# Reading a nanobody interface with a Dickeya GIY-YIG protein

The target is a GIY-YIG domain-containing protein from the bacterium Dickeya, and the sequence used here may cover just one of its domains. The site is a surface of loops, helices and strands. The binder is a 113-residue nanobody.

Target sequence: MCKKAKFQPWINLTKRQDIAEKHLQGVYMIAMGDTAPADCHITNKSIIYIGETTNQTLGKRIRQFAVSAFNEKPGHSGGNTFRKNNKEEFGNVPETMLWVSVCPIPIDGICASAYIRYLERRQILKFVRAHDKLPRCNRK

Starting nanobody: QVQLQESGGGLVQAGGSLRLSCAASGNIADDPLMGWYRQAPGKEREFVAAIFNSGTANYADSVKGRFTISRDNAKNTVYLQMNSLKPEDTAVYYCASIVPSYWGQGTQVTVSS

Predicted structure:
Amino acid sequence: MCKKAKFQPWINLTKRQDIAEKHLQGVYMIAMGDTAPADCHITNKSIIYIGETTNQTLGKRIRQFAVSAFNEKPGHSGGNTFRKNNKEEFGNVPETMLWVSVCPIPIDGICASAYIRYLERRQILKFVRAHDKLPRCNRK
Amino acid sequence: QVQLQESGGGLVQAGGSLRLSCAASGNIADDPLMGWYRQAPGKEREFVAAIFNSGTANYADSVKGRFTISRDNAKNTVYLQMNSLKPEDTAVYYCASIVPSYWGQGTQVTVSS
């Protein structure tokens, strides 16, 4: 059974250990700002990355983003893109300027991976319809 | 679609100052990161300065202490105050929203010795 996406309140990326339900799979989004974005809508223009995980927990995948973005470890394509853009365009902003919101998907069984990937694609489509652009750190 | 228009460029002698302005046709108050970039002839565009909507700013090492970025969200305007200008600052300067990403047309700054 598919569930409607509900994104949790923003948590600063440096406090990712505090993410509720981070042991689950699902969809997540990363935003940039010196304060948390005002809302958790997928069309918020502060969003720089929309991602999913189906083979790892949200907590582990988000840590991989942070490590790739700030510690030069390959392993997360969105994090690698952020690191390049941060050096070249964003002005080397620190991790404290990034925020994460998760949509945990507590569905088990054969269709869970397909549903999570569908949900991520649907969220990216909503963002693109609102802004005529991908999030800054999504390549597709 | 928001459009950005730079102004304030020109010719200035080394050691001089210029103030660039970037007027937006739409609301930039919730664009989290605005910035200035520059491109000299035959070179790639490079980062100069960026500012969050709260006023927190970041600078390229080559301009720290000489350039100041500011934003006035009520006027939909971003500024770049450039002091102690050097010939190597000569470039076309572009205003941009960095997040989300959109660009102005550029303004020429020429610093003569």

Nothing here comes from measurement; every structure and every effect on binding is predicted. Residues are numbered sequentially along each chain, without an antibody numbering scheme.

On the target, the site combines greasy side chains (Met32, Ile48, Phe90, Val93, Met97) with charged ones (Asp34, Lys45, Glu89, Lys133, Arg136). The nanobody meets it with all three CDR loops and part of its framework. Each step mutates the best design so far, called the reference, and is judged against it.

## 1. Asp31→Pro/Leu33→Ile

The Asp31→Pro/Leu33→Ile variant's engagement with the target likely fades sharply. In CDR1, Asp31 forms a salt bridge with the target's Lys45, which proline only grazes. Ile33 keeps leucine's contact with target Met32 but misses Phe90. New backbone hydrogen bonds to Lys45 apparently do not compensate, and either mutation could be responsible.

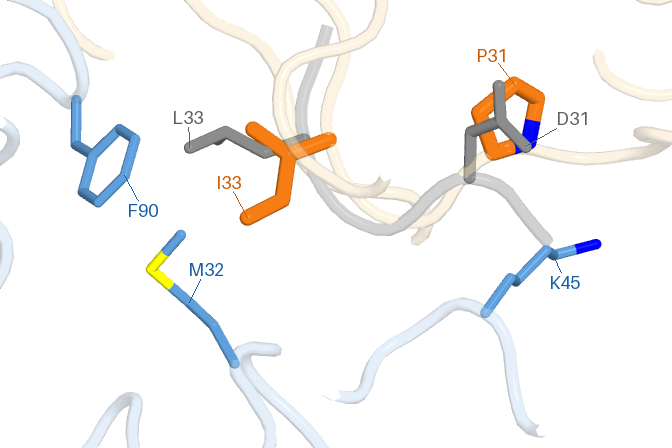
Asp31→Pro/Leu33→Ile near Met32, Lys45 and Phe90, with old side chains in gray, new ones in orange and target residues in blue. These views use one predicted model apiece and draw its polar contacts as dashes; only those that persist from model to model count as bonds in the text.

## 2. Asn53→Asp

It seems from the prediction that Asn53→Asp binds much less strongly than the reference. Asn53, in CDR2, sits lightly against the target's Asp34, and the mutant cannot be placed on the target with confidence. Repulsion between neighboring carboxylates is a plausible cause.

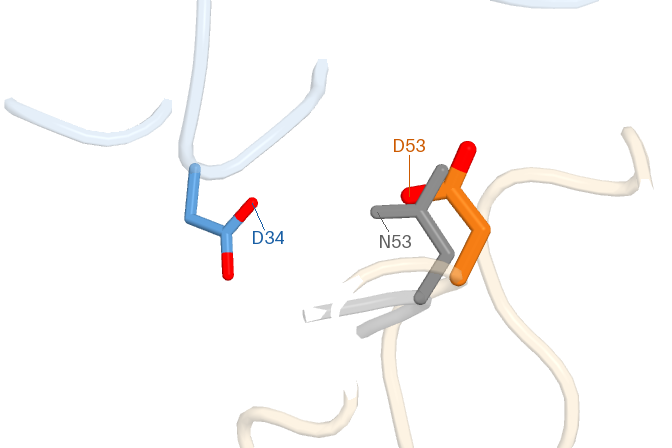
Asn53→Asp beside target Asp34.

## 3. Asp31→Tyr

Asp31→Tyr, compared with the reference, produces tighter predicted binding. The salt bridge to target Lys45 gives way to an aromatic ring lying against that residue, and the binder's Tyr102 gains contact with target Lys133. Lysine has a long hydrocarbon stem, which may reward a ring more than its exposed charge rewards an acid. Tyr31 is carried forward.

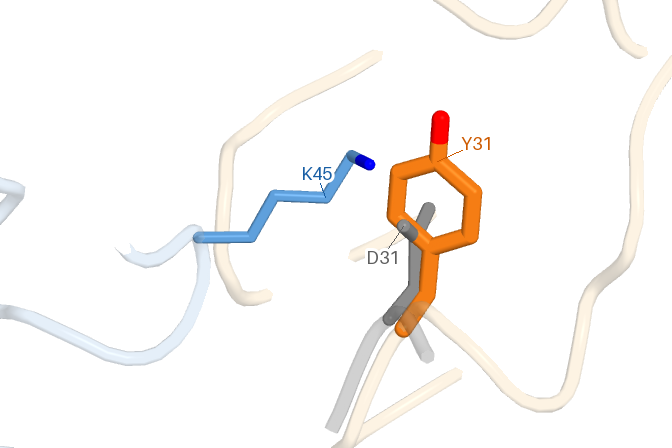
Asp31→Tyr beside target Lys45.

## 4. Phe52→Trp/Ile98→Asn

Phe52→Trp/Ile98→Asn is a predicted loss for binding. In CDR2, tryptophan covers the same target patch as phenylalanine: Met32, Gly33, Asp34, Val93 and Met97. In CDR3, Asn98 still touches target Phe90 and keeps the backbone hydrogen bond to Arg136. The contacts do not explain the loss, though a polar amide may suit Phe90 less well than isoleucine does.

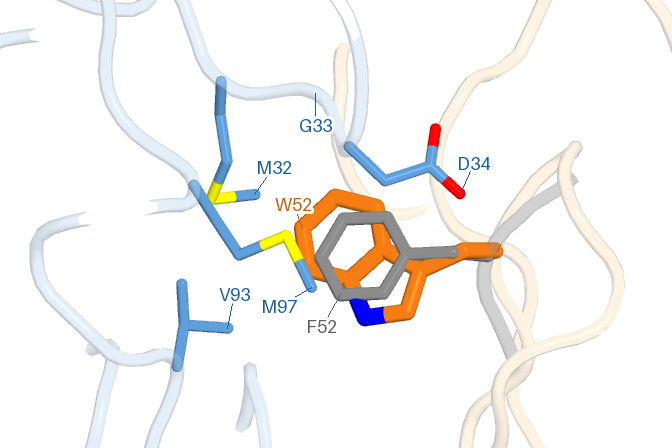
Phe52→Trp against target Met32, Gly33, Asp34, Val93 and Met97.

## 5. Thr56→Ile/Pro100→Leu

Versus the reference, Thr56→Ile/Pro100→Leu is expected to bind better. Threonine hardly reaches the target's Met97, whereas Ile56 rests against it. In CDR3, Leu100 keeps proline's contact with target Lys45 and extends to Phe127 and His131, while the binder's Asp30 gains a salt bridge to Lys45. Both mutations plausibly bury more nonpolar surface, so the credit cannot be divided. Both join the reference.

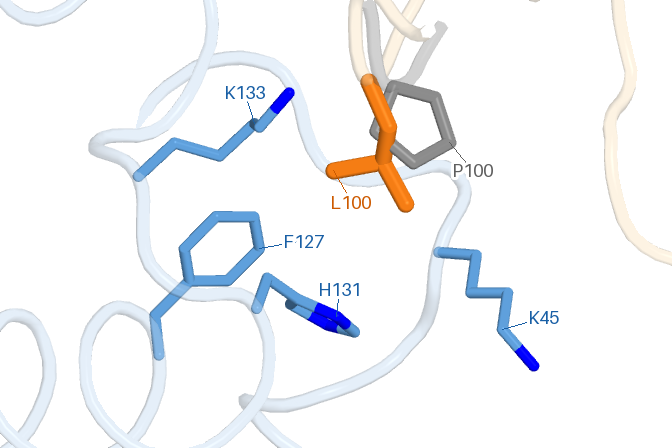
Pro100→Leu among target Lys45, Phe127, His131 and Lys133.

## 6. Leu100→Arg

The Leu100→Arg variant's predicted engagement drops steeply. Arginine still meets target Lys45 and Phe127 and adds hydrogen bonds involving Ile47 and Lys133, but leaves His131. The binder's framework Phe47 also loses target Glu89 and Phe90. A positive charge between lysines may cost more than the new bonds return.

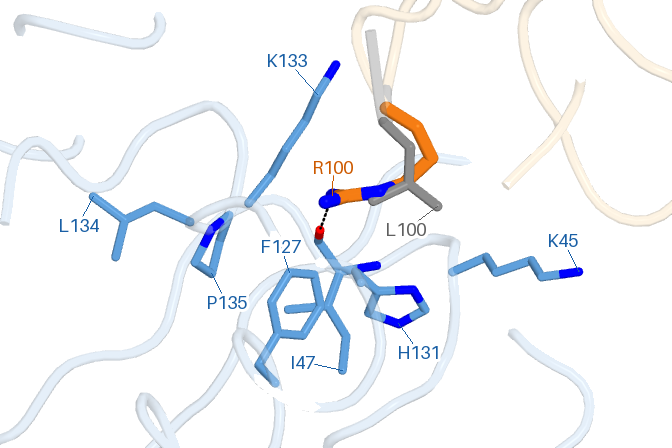
Leu100→Arg near target Lys45, Ile47, Phe127, His131 and Lys133.

## 7. Ser54→Glu

The Ser54→Glu variant appears, in the model, to bind far less strongly than the reference. Ser54 in CDR2 hydrogen-bonds to the target's Asp34 through both backbone and side chain. Glutamate keeps the backbone bond but replaces the hydroxyl donor with a negative charge, which probably repels Asp34.

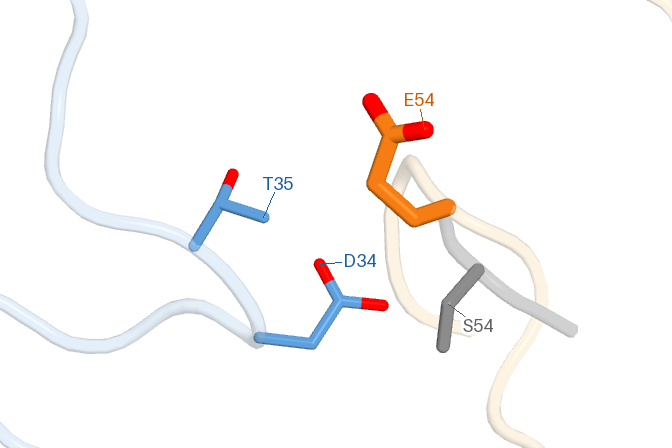
Ser54→Glu beside target Asp34 and Thr35.

## 8. Val99→Ala

Val99→Ala gives looser predicted binding than the reference. Valine in CDR3 nestles against the target's Met32, Ser46 and Ile48, while alanine only skims the area. Removing the branched methyl groups likely leaves this hollow underfilled.

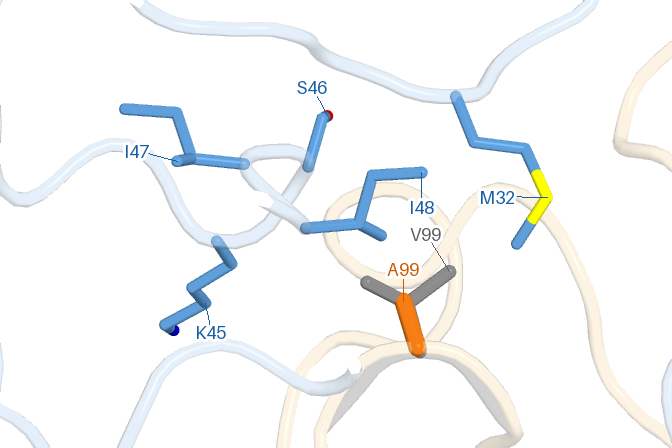
Val99→Ala near target Met32, Ser46 and Ile48.

## 9. Tyr102→His

Tyr102→His is computed to be roughly binding-neutral. The CDR3 tyrosine leans on target Lys133 and hydrogen-bonds to the backbone of His131; histidine merely brushes Lys133. Those contacts therefore seem to add little, and the reference keeps tyrosine.

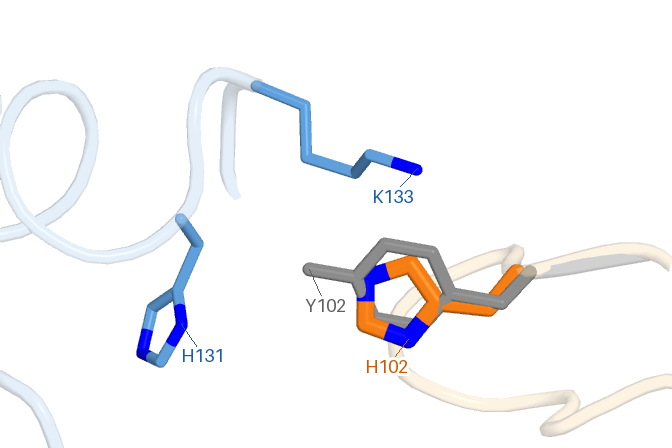
Tyr102→His beside target His131 and Lys133.

## 10. Pro32→Leu/Leu33→Trp

Against the reference, Pro32→Leu/Leu33→Trp is predicted to bind much worse. Tryptophan reaches beyond target Met32 to Phe90 and Val93, but Leu32 largely gives up proline's hold on Met32 and Ser46. The salt bridge from the binder's Asp30 to Lys45 disappears too. Losing a rigid proline or adding a bulky ring could each disturb CDR1.

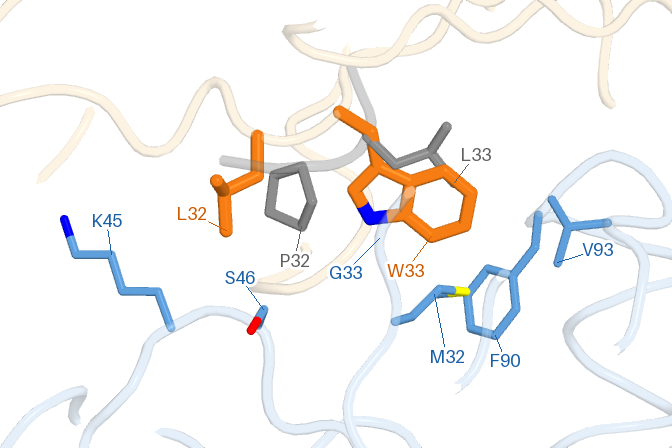
Pro32→Leu/Leu33→Trp near target Met32, Ser46, Phe90 and Val93.

## 11. Phe52→Tyr/Asn58→Ser

The Phe52→Tyr/Asn58→Ser variant's engagement likely remains steady. Tyr52 holds on to the target's Gly33, Asp34 and Met97 but not Met32 or Val93, and Ser58 retreats from asparagine's contact with target Gly91. Keeping a similar ring at 52 may be enough. The reference is unchanged.

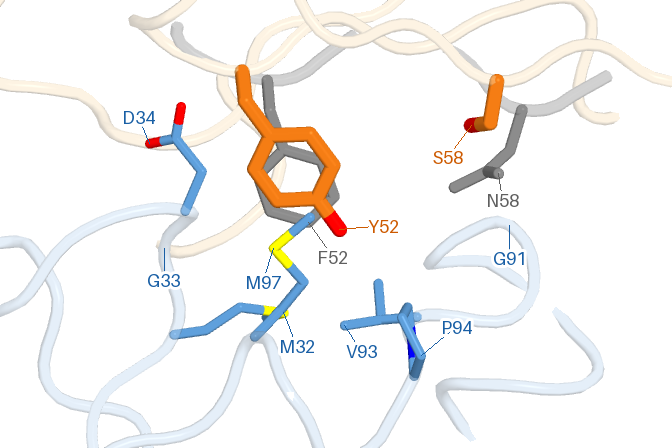
Phe52→Tyr/Asn58→Ser near target Met32, Asp34, Gly91, Val93 and Met97.

## 12. Phe52→Asn/Tyr102→Asp

The model suggests that Phe52→Asn/Tyr102→Asp binds far less strongly than the reference. Asn52 gains a hydrogen bond to target Asp34, and Asp102 a salt bridge to Lys133. However, position 52 abandons Met32, Gly33 and Val93, and the binder's Ile56, Val99 and Leu100 each lose a nonpolar partner. The polar gains seem a poor trade, though neither mutation is tested alone.

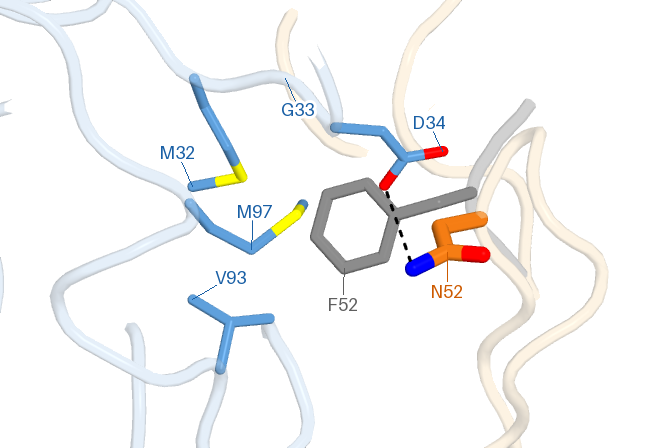
Phe52→Asn against target Met32, Gly33, Asp34, Val93 and Met97.

## 13. Tyr31→Phe/Asn53→Gly

Tyr31→Phe/Asn53→Gly loosens predicted binding relative to the reference. Phenylalanine lies against target Lys45 as tyrosine does. Gly53 loses the backbone hydrogen bond that Asn53 now makes to target Asp34. A more flexible CDR2 could explain the result, but the missing tyrosine hydroxyl may also matter.

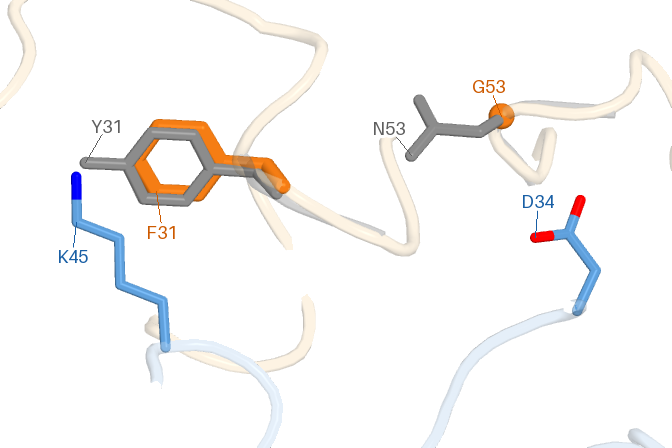
Tyr31→Phe/Asn53→Gly near target Asp34 and Lys45.

## 14. Leu100→His

Leu100→His is a large predicted loss for binding. Histidine retains target Lys45 and His131 and adds a backbone hydrogen bond to Lys133, yet loses Phe127. Since arginine reaches Phe127 and also fares badly, the common problem is more likely a polar group replacing leucine's nonpolar tip.

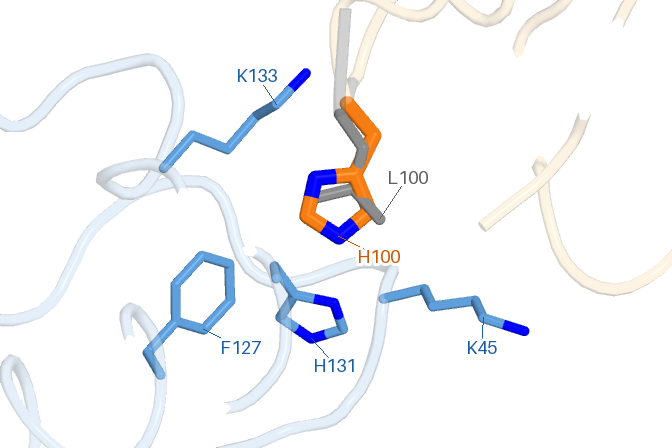
Leu100→His among target Lys45, Phe127, His131 and Lys133.

## 15. Leu33→Arg

Versus the reference, Leu33→Arg is modelled to bind better. Leucine touches only the target's Met32. Arginine lies along both Met32 and Val93 and hydrogen-bonds to the backbone of Phe90. Its long stem and polar tip appear to suit a greasy patch with an available carbonyl, even though the binder's Phe47 and Asn58 lose some contacts. Arg33 enters the reference.

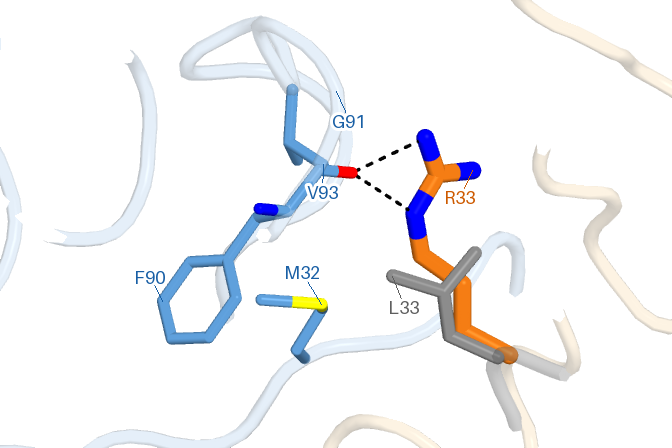
Leu33→Arg near target Met32, Phe90, Gly91 and Val93.

## 16. Tyr31→Asp/Arg33→Phe

The Tyr31→Asp/Arg33→Phe variant's engagement is expected to weaken greatly. The restored Asp31 finds no stable partner, leaving target Lys45 without its ring. Phe33 touches target Met32, Phe90 and Val93 but cannot supply arginine's hydrogen bond. Both mutations remove a feature favored earlier, so both may contribute.

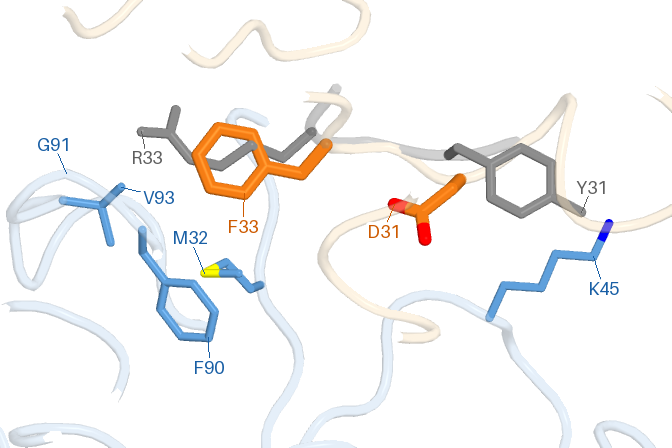
Tyr31→Asp/Arg33→Phe near target Met32, Lys45, Phe90 and Val93.

## 17. Val99→Tyr

Val99→Tyr seems, by prediction, to bind much less strongly than the reference. Tyrosine adds a hydrogen bond to the backbone of target Met32 but loses valine's contact with Ile48. The binder's Asp30, Pro32 and Arg33 all lose contacts too, as if the ring pushes CDR1 aside. With alanine apparently too small, this hollow looks selective for size.

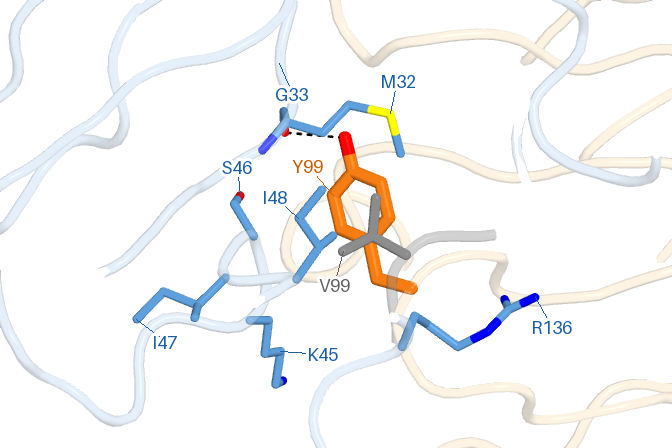
Val99→Tyr near target Met32, Ser46 and Ile48.

## What this target wants

The best design overall carries Asp31→Tyr/Leu33→Arg/Thr56→Ile/Pro100→Leu. It is predicted to bind far better than the starting nanobody, with a confidently modelled interface.

Final nanobody: QVQLQESGGGLVQAGGSLRLSCAASGNIADYPRMGWYRQAPGKEREFVAAIFNSGIANYADSVKGRFTISRDNAKNTVYLQMNSLKPEDTAVYYCASIVLSYWGQGTQVTVSS

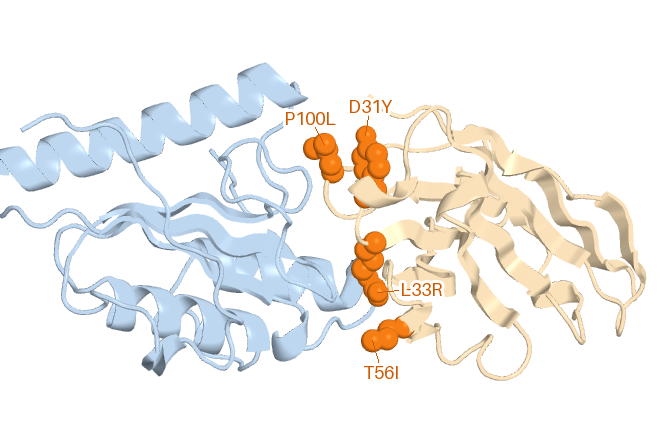
The final complex, with the target in pale blue, the binder in pale orange and the side chains that differ from the start as orange spheres.

In CDR1, the predictions favor tyrosine at 31 against the target's Lys45, with Asp30 supplying the salt bridge. At 33 they favor arginine, which covers target Met32 and Val93 while bonding to the Phe90 backbone.

In CDR2, they favor phenylalanine, or perhaps tyrosine, at 52, and neutral polar residues, Asn53 and Ser54, beside target Asp34. Ile56 adds nonpolar contact with Met97, though its benefit is seen only together with Leu100.

In CDR3, they favor a valine-sized side chain at 99, against target Met32 and Ile48, and leucine at 100, which in the final model touches Lys45, His131 and Lys133. Ile98 and Ser101 provide backbone hydrogen bonds to the target's Arg136 and Lys133, while position 102 tolerates histidine.

The predictions argue against acids at 53 or 54, a much smaller or larger residue at 99, and arginine or histidine at 100. On this surface, a new hydrogen bond or salt bridge seldom appears to repay the loss of a close nonpolar fit.